# Designing a minibinder for Morphogenesis protein 1

The target is Morphogenesis protein 1, from unclassified Caudoviricetes.

Target sequence: MKAGQKMNTDDGKYQVCLFPCDIINITQLSGPDSFSHCCGHPMDIIGISVRWPLYAPCDCHLIYQDSVGNTRGYQSDNEVATPSGIGYVCFSFTHDETPPSATKFKQGDLISHTGIAGQAYGDHCHLDQAKGQNKGLVSYGITCAMGNPCYALQDSAEPVDIWYINDTTVISTMGLTFKEYDGGSTPPTKRKKMKLMYYMKGWNMRYGRF

Starting binder: QSLEEQIQKLLRQIQEPMTEIAYGLQYIEYLKEQGDEEQVKKKAPKLIKLIKMLKKLVKKAIKAIKELEKQ

Structure prediction before any mutation:
Amino acid sequence: MKAGQKMNTDDGKYQVCLFPCDIINITQLSGPDSFSHCCGHPMDIIGISVRWPLYAPCDCHLIYQDSVGNTRGYQSDNEVATPSGIGYVCFSFTHDETPPSATKFKQGDLISHTGIAGQAYGDHCHLDQAKGQNKGLVSYGITCAMGNPCYALQDSAEPVDIWYINDTTVISTMGLTFKEYDGGSTPPTKRKKMKLMYYMKGWNMRYGRF
Amino acid sequence: QSLEEQIQKLLRQIQEPMTEIAYGLQYIEYLKEQGDEEQVKKKAPKLIKLIKMLKKLVKKAIKAIKELEKQ
Repeated sequence: MKAGQKMNTDDGKYQVCLFPCDIINITQLSGPDSFSHCCGHPMDIIGISVRWPLYAPCDCHLIYQDSVGNTRGYQSDNEVATPSGIGYVCFSFTHDETPPSATKFKQGDLISHTGIAGQAYGDHCHLDQAKGQNKGLVSYGITCAMGNPCYALQDSAEPVDIWYINDTTVISTMGLTFKEYDGGSTPPTKRKKMKLMYYMKGWNMRYGRF
Repeated sequence: QSLEEQIQKLLRQIQEPMTEIAYGLQYIEYLKEQGDEEQVKKKAPKLIKLIKMLKKLVKKAIKAIKELEKQ
């Protein structure tokens, strides 16, 4: 999604839950064998440069925060449209060095940035998502190969089940297939692949490939 | 078969810290370009710790490959 973007279903009843960035560049997924993401379904995402802006996917309010990784967790104010159906969603952003003080956001508002706070070694966002209400950060009772207890949102859901894409440049999805929102009479305009790799060429091309 | 599965698991686990080290080096380079030597001194030890964790994983993978060679 882009800054300030608004999107409802065609009947106007629900906001569309949009991937909270104008690009998709995933650098890590979750899985049982993951070094650091061995529970839930969070993703590490990066921008073109440090402190890349992230936008509220829908109207939402704060339900959780901590100072360990500067995680801020939100719940949608209303039921929203997702690829897996209509419902409430929760989502969280981790590693922003300067998280906002506001507790409520409108769809399209600046809500976070990629960052290095906590246990982040490069500028990114640890993005998590869940279906339902009041899904905060919980321990899954397992330890990843990194040696740390694994925390993720309660009932952490697959990213492709929560996030529609619209007006978003796709750079790398690590094999995930996101659905474009196409509920309107005019298909969404697909953006050309950005020259993002031009900025990230040496490091992401050599080390970030799966 | 489990030894081969252990090796594949270790190789998958190695990829994540390699990626994080690459981004960490990029971030250090960014800080140097900004002239922020204080933040370089704060962040570099964290990156070194991650490199040491990667070294341990690589050693485990080498050991497992040597055991497979004996079979």

Every structure and binding outcome here is a computed prediction, and none has been measured.

## K9→N, E20→R, K46→R and L50→D

In the starting design, the running best for now, first-helix K9 forms a salt bridge with target D33, and E20 sits near the like-charged target D44. Second-helix K46 and L50 rest on target Y121. Are these swaps predicted to weaken or strengthen association?

They weaken it, and the mutant has no reliable placement on the target. Losing a salt bridge or putting aspartate against an aromatic ring could each be responsible.

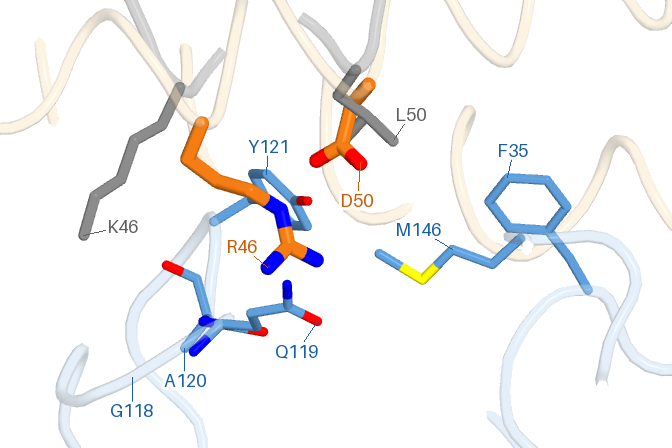
Binder K46→R and L50→D near target Y121 and F35, with the mutant laid onto the earlier pose, old side chains gray, new ones orange and target residues blue. Only one of the repeated predictions is pictured each time, with dashes for its possible hydrogen bonds; only those that persist from model to model count as bonds in the text.

## E16→T and L50→Y

Binder E16, in the first helix, lies against target Q28, S34 and F35, hydrogen-bonding to S34 and the F35 backbone. L50 touches target Y121. How does the computed favourability of binding respond?

It goes down, and the pose becomes uncertain. Threonine may be too short for glutamate's hydrogen bonds, though the bulkier tyrosine could also contribute.

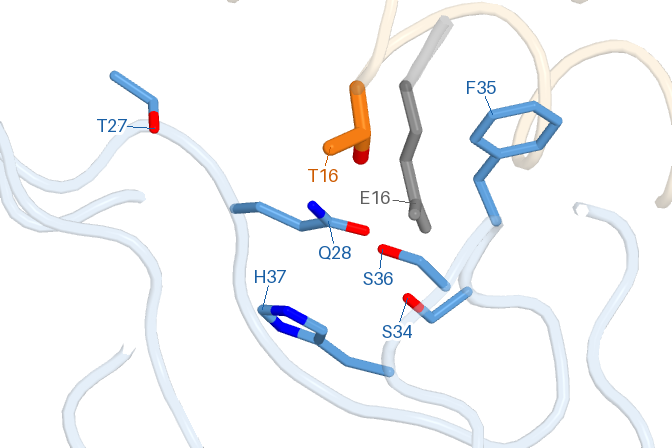
Binder E16→T beside target Q28, S34 and F35.

## E29→M

The binder's first-helix E29 makes no lasting contact with the target. What does methionine here do to the predicted interaction?

It loosens it, leaving no dependable bound arrangement. The contacts do not explain why.

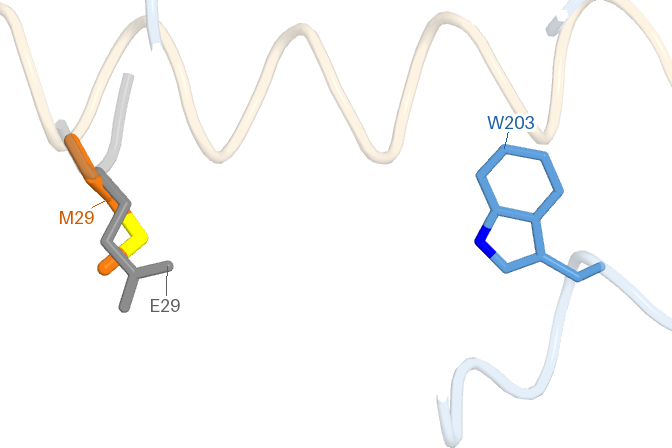
Binder E29→M with target W203.

## E16→Q, M18→R, Y23→Q and L47→M

Binder E16 hydrogen-bonds to target S34 and F35, and first-helix Y23 leans on target T27 and I46. M18 only grazes target Y207, as second-helix L47 does Y121. With these swaps alone, would predicted binding stay the same?

No, it would decrease, and the mutant cannot be placed with confidence. Changing the well-connected E16 and Y23 seems the likelier cause, but this mutant cannot separate the effects.

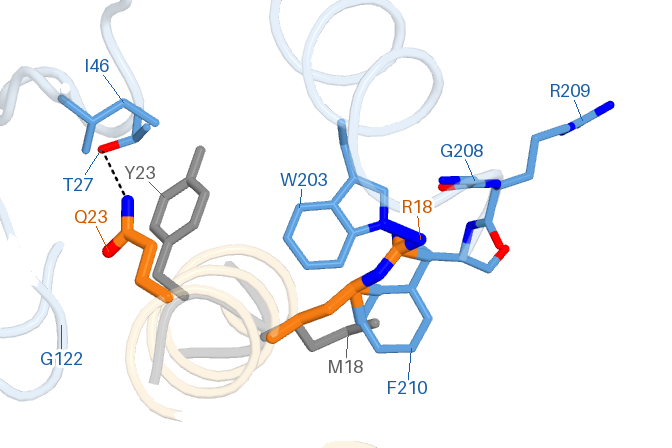
Binder Y23→Q and M18→R with target T27, I46, W203 and F210.

## E16→L and M18→L

Binder E16 bonds to the target loop at S34 and F35, while M18 brushes target Y207. Is a leucine at each position expected to enhance binding?

No, it reduces binding, and no convincing pose emerges. Leucine's side chain cannot hydrogen-bond, which probably matters more at position 16.

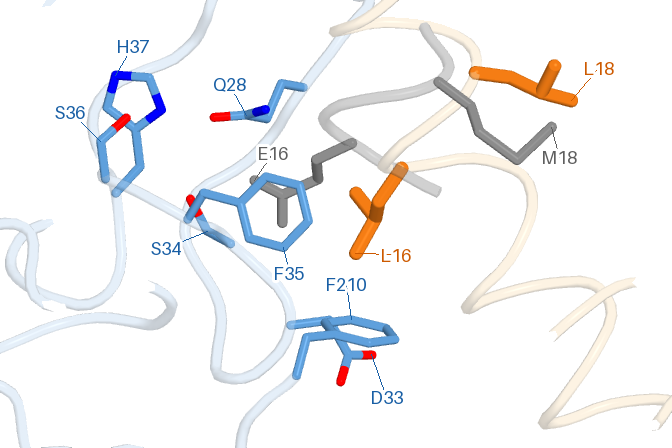
Binder E16→L and M18→L with target Q28, S34, F35 and F210.

## A22→F, K43→I, K46→V and L50→V

The binder's first-helix A22 touches target Y207. On the second helix, K43 meets target I116, and K46 and L50 meet Y121. How do these swaps change modelled binding?

They erode it, leaving the binder's position unresolved. Isoleucine and valine branch close to the backbone, so they may reach less far and suit the helix less well. Phenylalanine might also crowd alanine's spot.

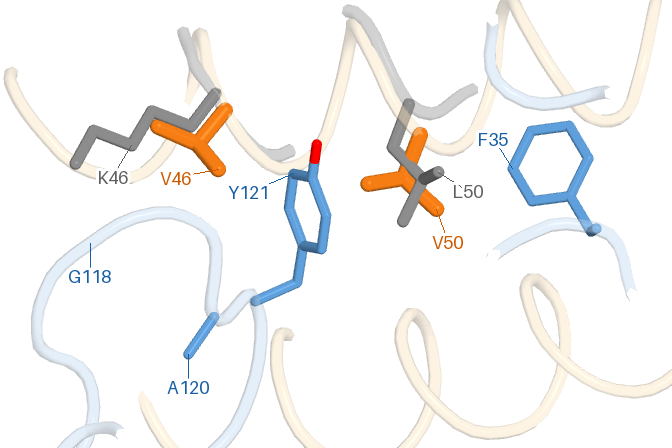
Binder K46→V and L50→V near target A120 and Y121, with the mutant laid onto the earlier pose.

## L50→K

Binder L50 sits against the ring of target Y121. Does lysine weaken or strengthen the predicted association?

It weakens it, with no trustworthy pose. This swap stands alone, so leucine's compact, nonpolar shape seems to suit the spot better than a flexible, charged chain.

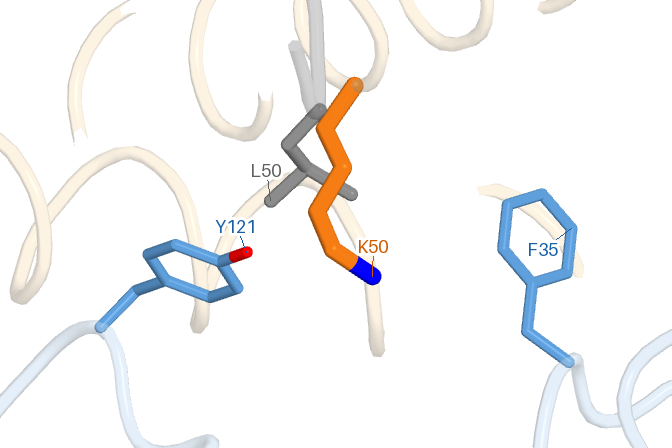
Binder L50→K with target F35 and Y121.

## K9→D, E16→D, K46→R and L50→M

Binder K9 pairs with target D33, E16 bonds to target S34 and F35, and K46 and L50 contact target Y121. What happens to the computed favourability of binding?

It falls, and the docking is doubtful. Aspartate at position 9 may repel target D33, while at 16 it keeps the charge but shortens the reach. Neither effect is isolated.

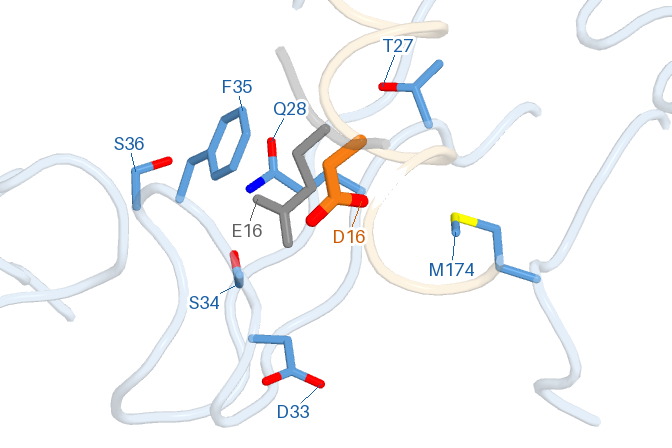
Binder E16→D beside target Q28, S34 and F35.

## K9→Y, R12→Y, A22→R and L25→E

On the binder's first helix, K9 and R12 form salt bridges with target D33, A22 touches target Y207, and L25 has no consistent partner. What do these swaps do to the predicted interaction?

They loosen it, and the mutant finds no clear seat. Removing the positive charges beside target D33 is one plausible cause.

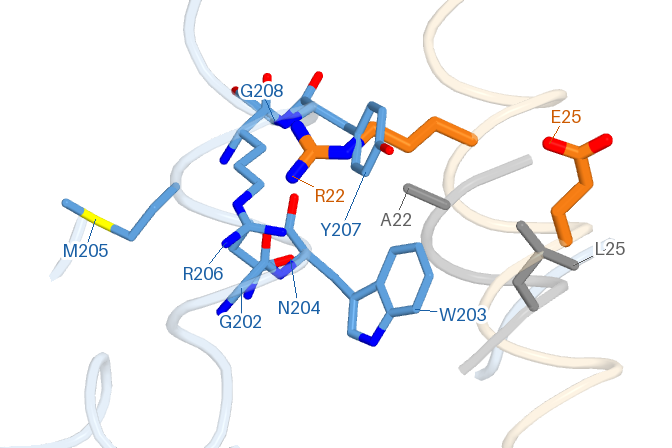
Binder A22→R and L25→E near target W203 and Y207, with the mutant laid onto the earlier pose.

## E16→Q

Binder E16 nestles among target Q28, S34 and F35, hydrogen-bonding to the last two. If glutamine were the only difference from the running best, would predicted binding hold?

No, it would decrease, with no reliable pose. Glutamine is about the same size, so the charged carboxylate, a strong hydrogen-bond acceptor, appears to matter.

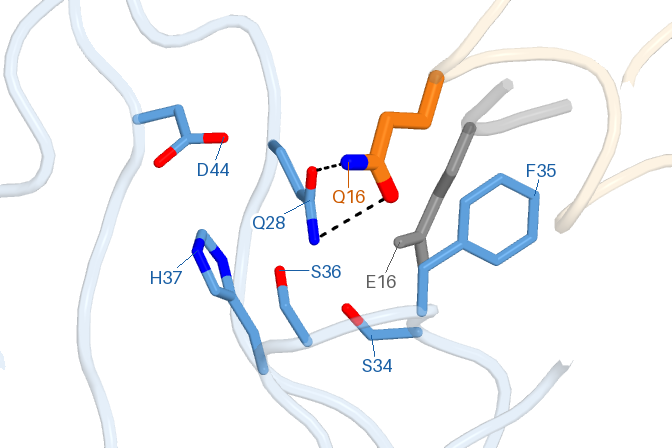
Binder E16→Q with target Q28, S34, F35 and S36.

## T19→I

The binder's first-helix T19 only skims target T27 and Y207. Does isoleucine enhance predicted binding?

Yes, it does, and this mutant becomes the running best. I19 now packs against target T27. Trading a hydroxyl for a larger hydrocarbon group probably fills the gap better.

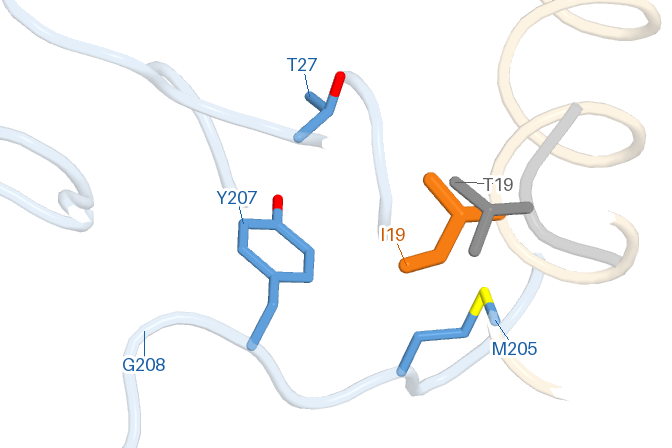
Binder T19→I with target T27 and Y207.

## P17→V and L31→V

In the binder's first helix, P17 rests on target F35, while L31 has no regular target contact. How does this pair change modelled binding?

It boosts it, and both swaps join T19→I in the running best. V17 still touches target F35, and V31 remains without a partner. Binder R12 gains packing against target D33, while E16 loses its packing on F35 and a hydrogen bond to the S36 backbone. Replacing proline, which lacks the backbone NH a helix needs, may steady the helix, though neither swap is tested alone.

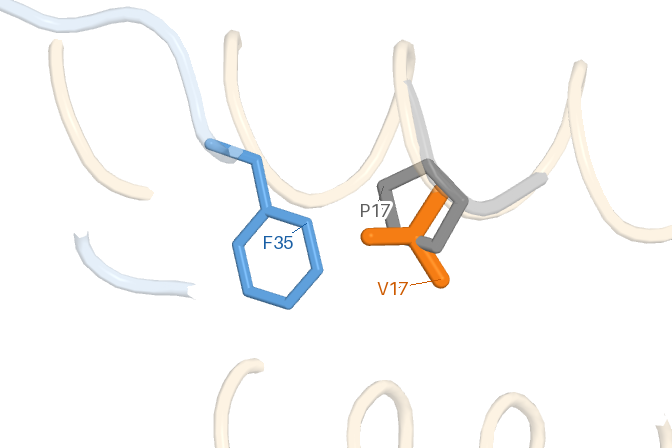
Binder P17→V beside target F35.

## E16→N

Binder E16 now hydrogen-bonds to target Q28, S34 and the F35 backbone. Is asparagine predicted to weaken or strengthen association?

It weakens it greatly, and no credible pose remains. Being both shorter and neutral, asparagine probably cannot sustain this network.

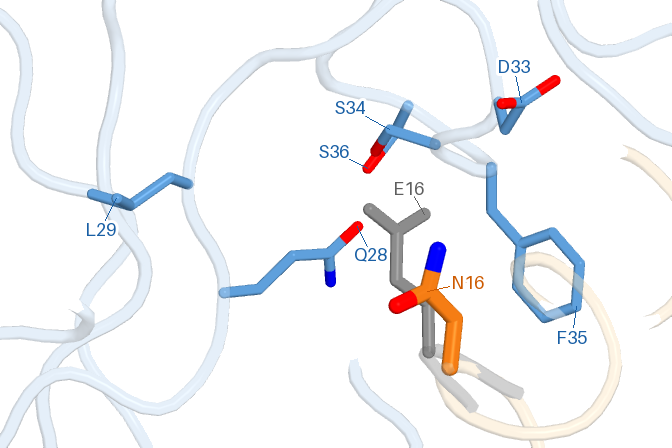
Binder E16→N among target Q28, S34 and F35.

## K46→F

Binder K46 lies against target Y121. How does phenylalanine affect the computed favourability of binding?

It goes down, although F46 still touches Y121. The contacts do not explain the loss, but an aromatic neighbour for this tyrosine is evidently no automatic gain.

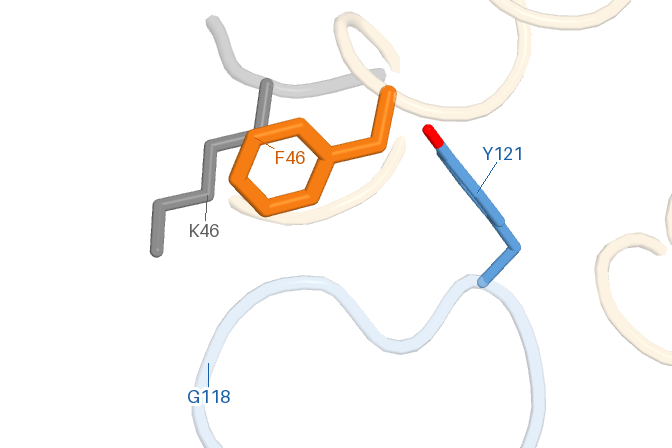
Binder K46→F with target G118 and Y121.

## R12→E, E16→S, G24→V and L50→M

Binder R12 bonds to the target's S30 backbone and touches D33 and S34, while E16 bonds to target Q28, S34 and F35. First-helix G24 lightly contacts target Y121 and G122, and L50 rests on Y121. What do these swaps do to the predicted interaction?

They loosen it sharply, leaving the placement unsettled. Reversing the charge beside target D33 and shortening residue 16 could both undo the hold on this loop, and the other swaps may add to the loss.

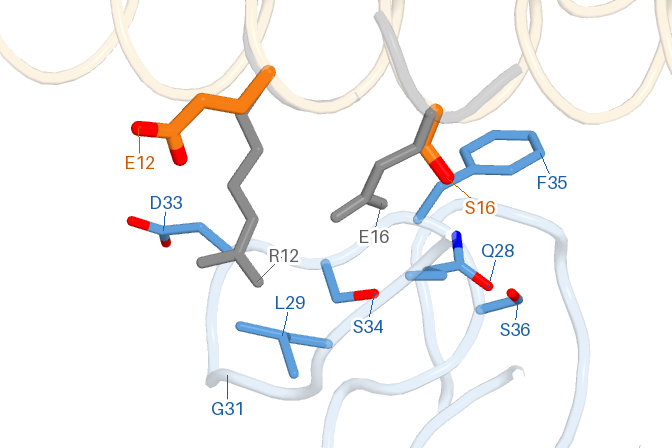
Binder E16→S and R12→E near target Q28, D33, S34 and F35, with the mutant laid onto the earlier pose.

## E20→M, Y23→R, V58→I and L68→Y

Binder E20 sits near the like-charged target D44, and Y23 contacts target T27 and I46. Second-helix V58 and L68 make no sustained target contact. Would predicted binding stay the same with these swaps?

No, it would increase, and all four enter the running best. M20 packs against target Y121, and R23 keeps the I46 contact while hydrogen-bonding to the D123 backbone. Binder E16 regains its packing on target F35, while I58 and Y68 still lack partners. Relief of charge repulsion and the new contacts probably help, but the gain belongs to the set.

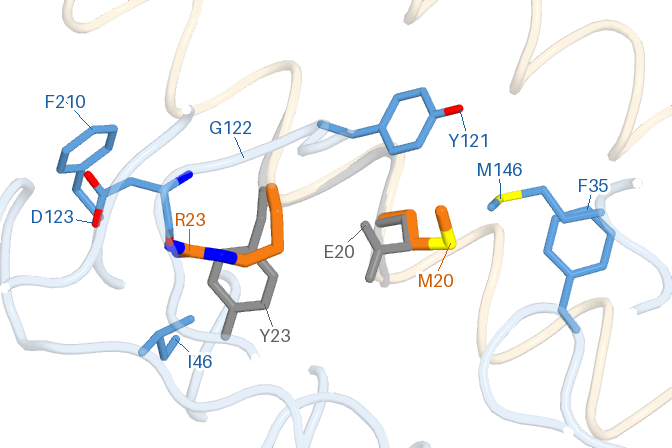
Binder Y23→R and E20→M with target I46, Y121 and D123, the old binder laid onto the new pose.

## R12→N, Q13→N, Y30→V and K46→S

Binder R12 and Q13 bond to the target backbone at S30 and D33 respectively, with Q13 also touching F35. First-helix Y30 rests on target V50, and K46 on target Y121. Are these smaller side chains expected to enhance binding?

No, they reduce it, so the running best stands. N12 hardly reaches target D33, and N13 bonds to the F35 backbone instead. V30 and S46 keep their partners. Binder R23 trades its D123 bond for hydrogen bonds to target T27 and the Y121 backbone, plus a salt bridge with D44. These gains apparently fail to offset the shorter side chains, perhaps especially the loss of R12.

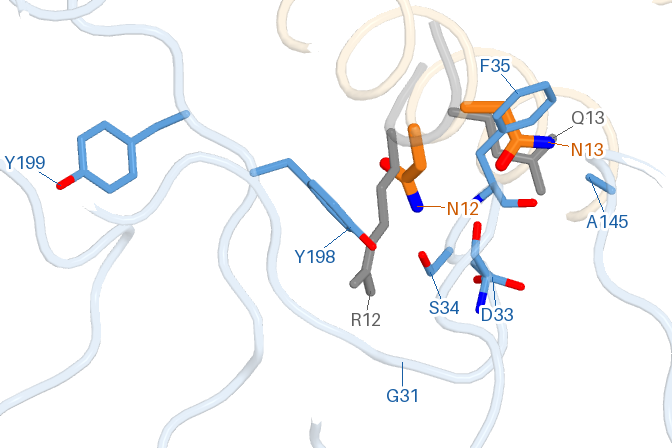
Binder R12→N and Q13→N near target D33, S34 and F35.

## What this target wants

The best design overall carries P17→V, T19→I, E20→M, Y23→R, L31→V, V58→I and L68→Y. It is predicted to bind far better than the start, with a confidently modelled interface.

Final binder: QSLEEQIQKLLRQIQEVMIMIARGLQYIEYVKEQGDEEQVKKKAPKLIKLIKMLKKLIKKAIKAIKEYEKQ

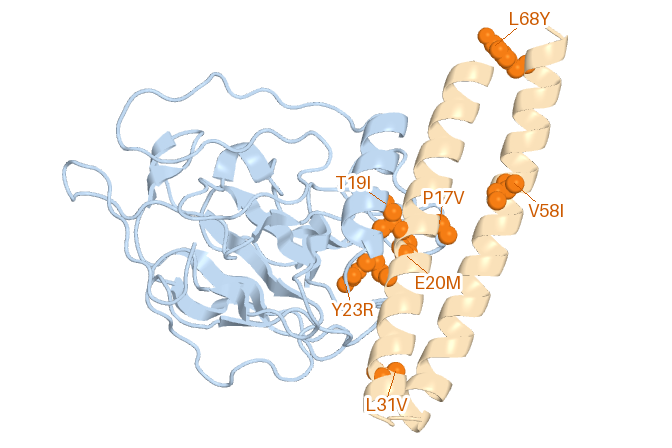
The whole final complex, with the target pale blue, the binder pale orange and side chains that differ from the start as orange spheres.

The predictions favor long polar side chains facing the target loop from Q28 to F35. Binder E16 is the clearest case: every mutant replacing it fares worse, including glutamine and asparagine alone. Binder K9, R12 and Q13 meet target D33 and its neighbours, though they are only ever changed alongside other residues.

Elsewhere the predictions favor nonpolar packing. Binder V17, M53 and L57 gather on target F35, and M20, K46 and L50 on target Y121. I19, the only gain isolated by a single swap, ends up against target W203. Binder Y27 and Y30 cover target V50, Y27 and K43 meet target I116, and R23 reaches target I46 and the D123 backbone.

The predictions argue against shortening or neutralising binder E16, and against L50→K, K46→F and the unexplained E29→M. More tentatively, they discourage proline at binder position 17 and acidic side chains facing target D33 or, from position 20, target D44.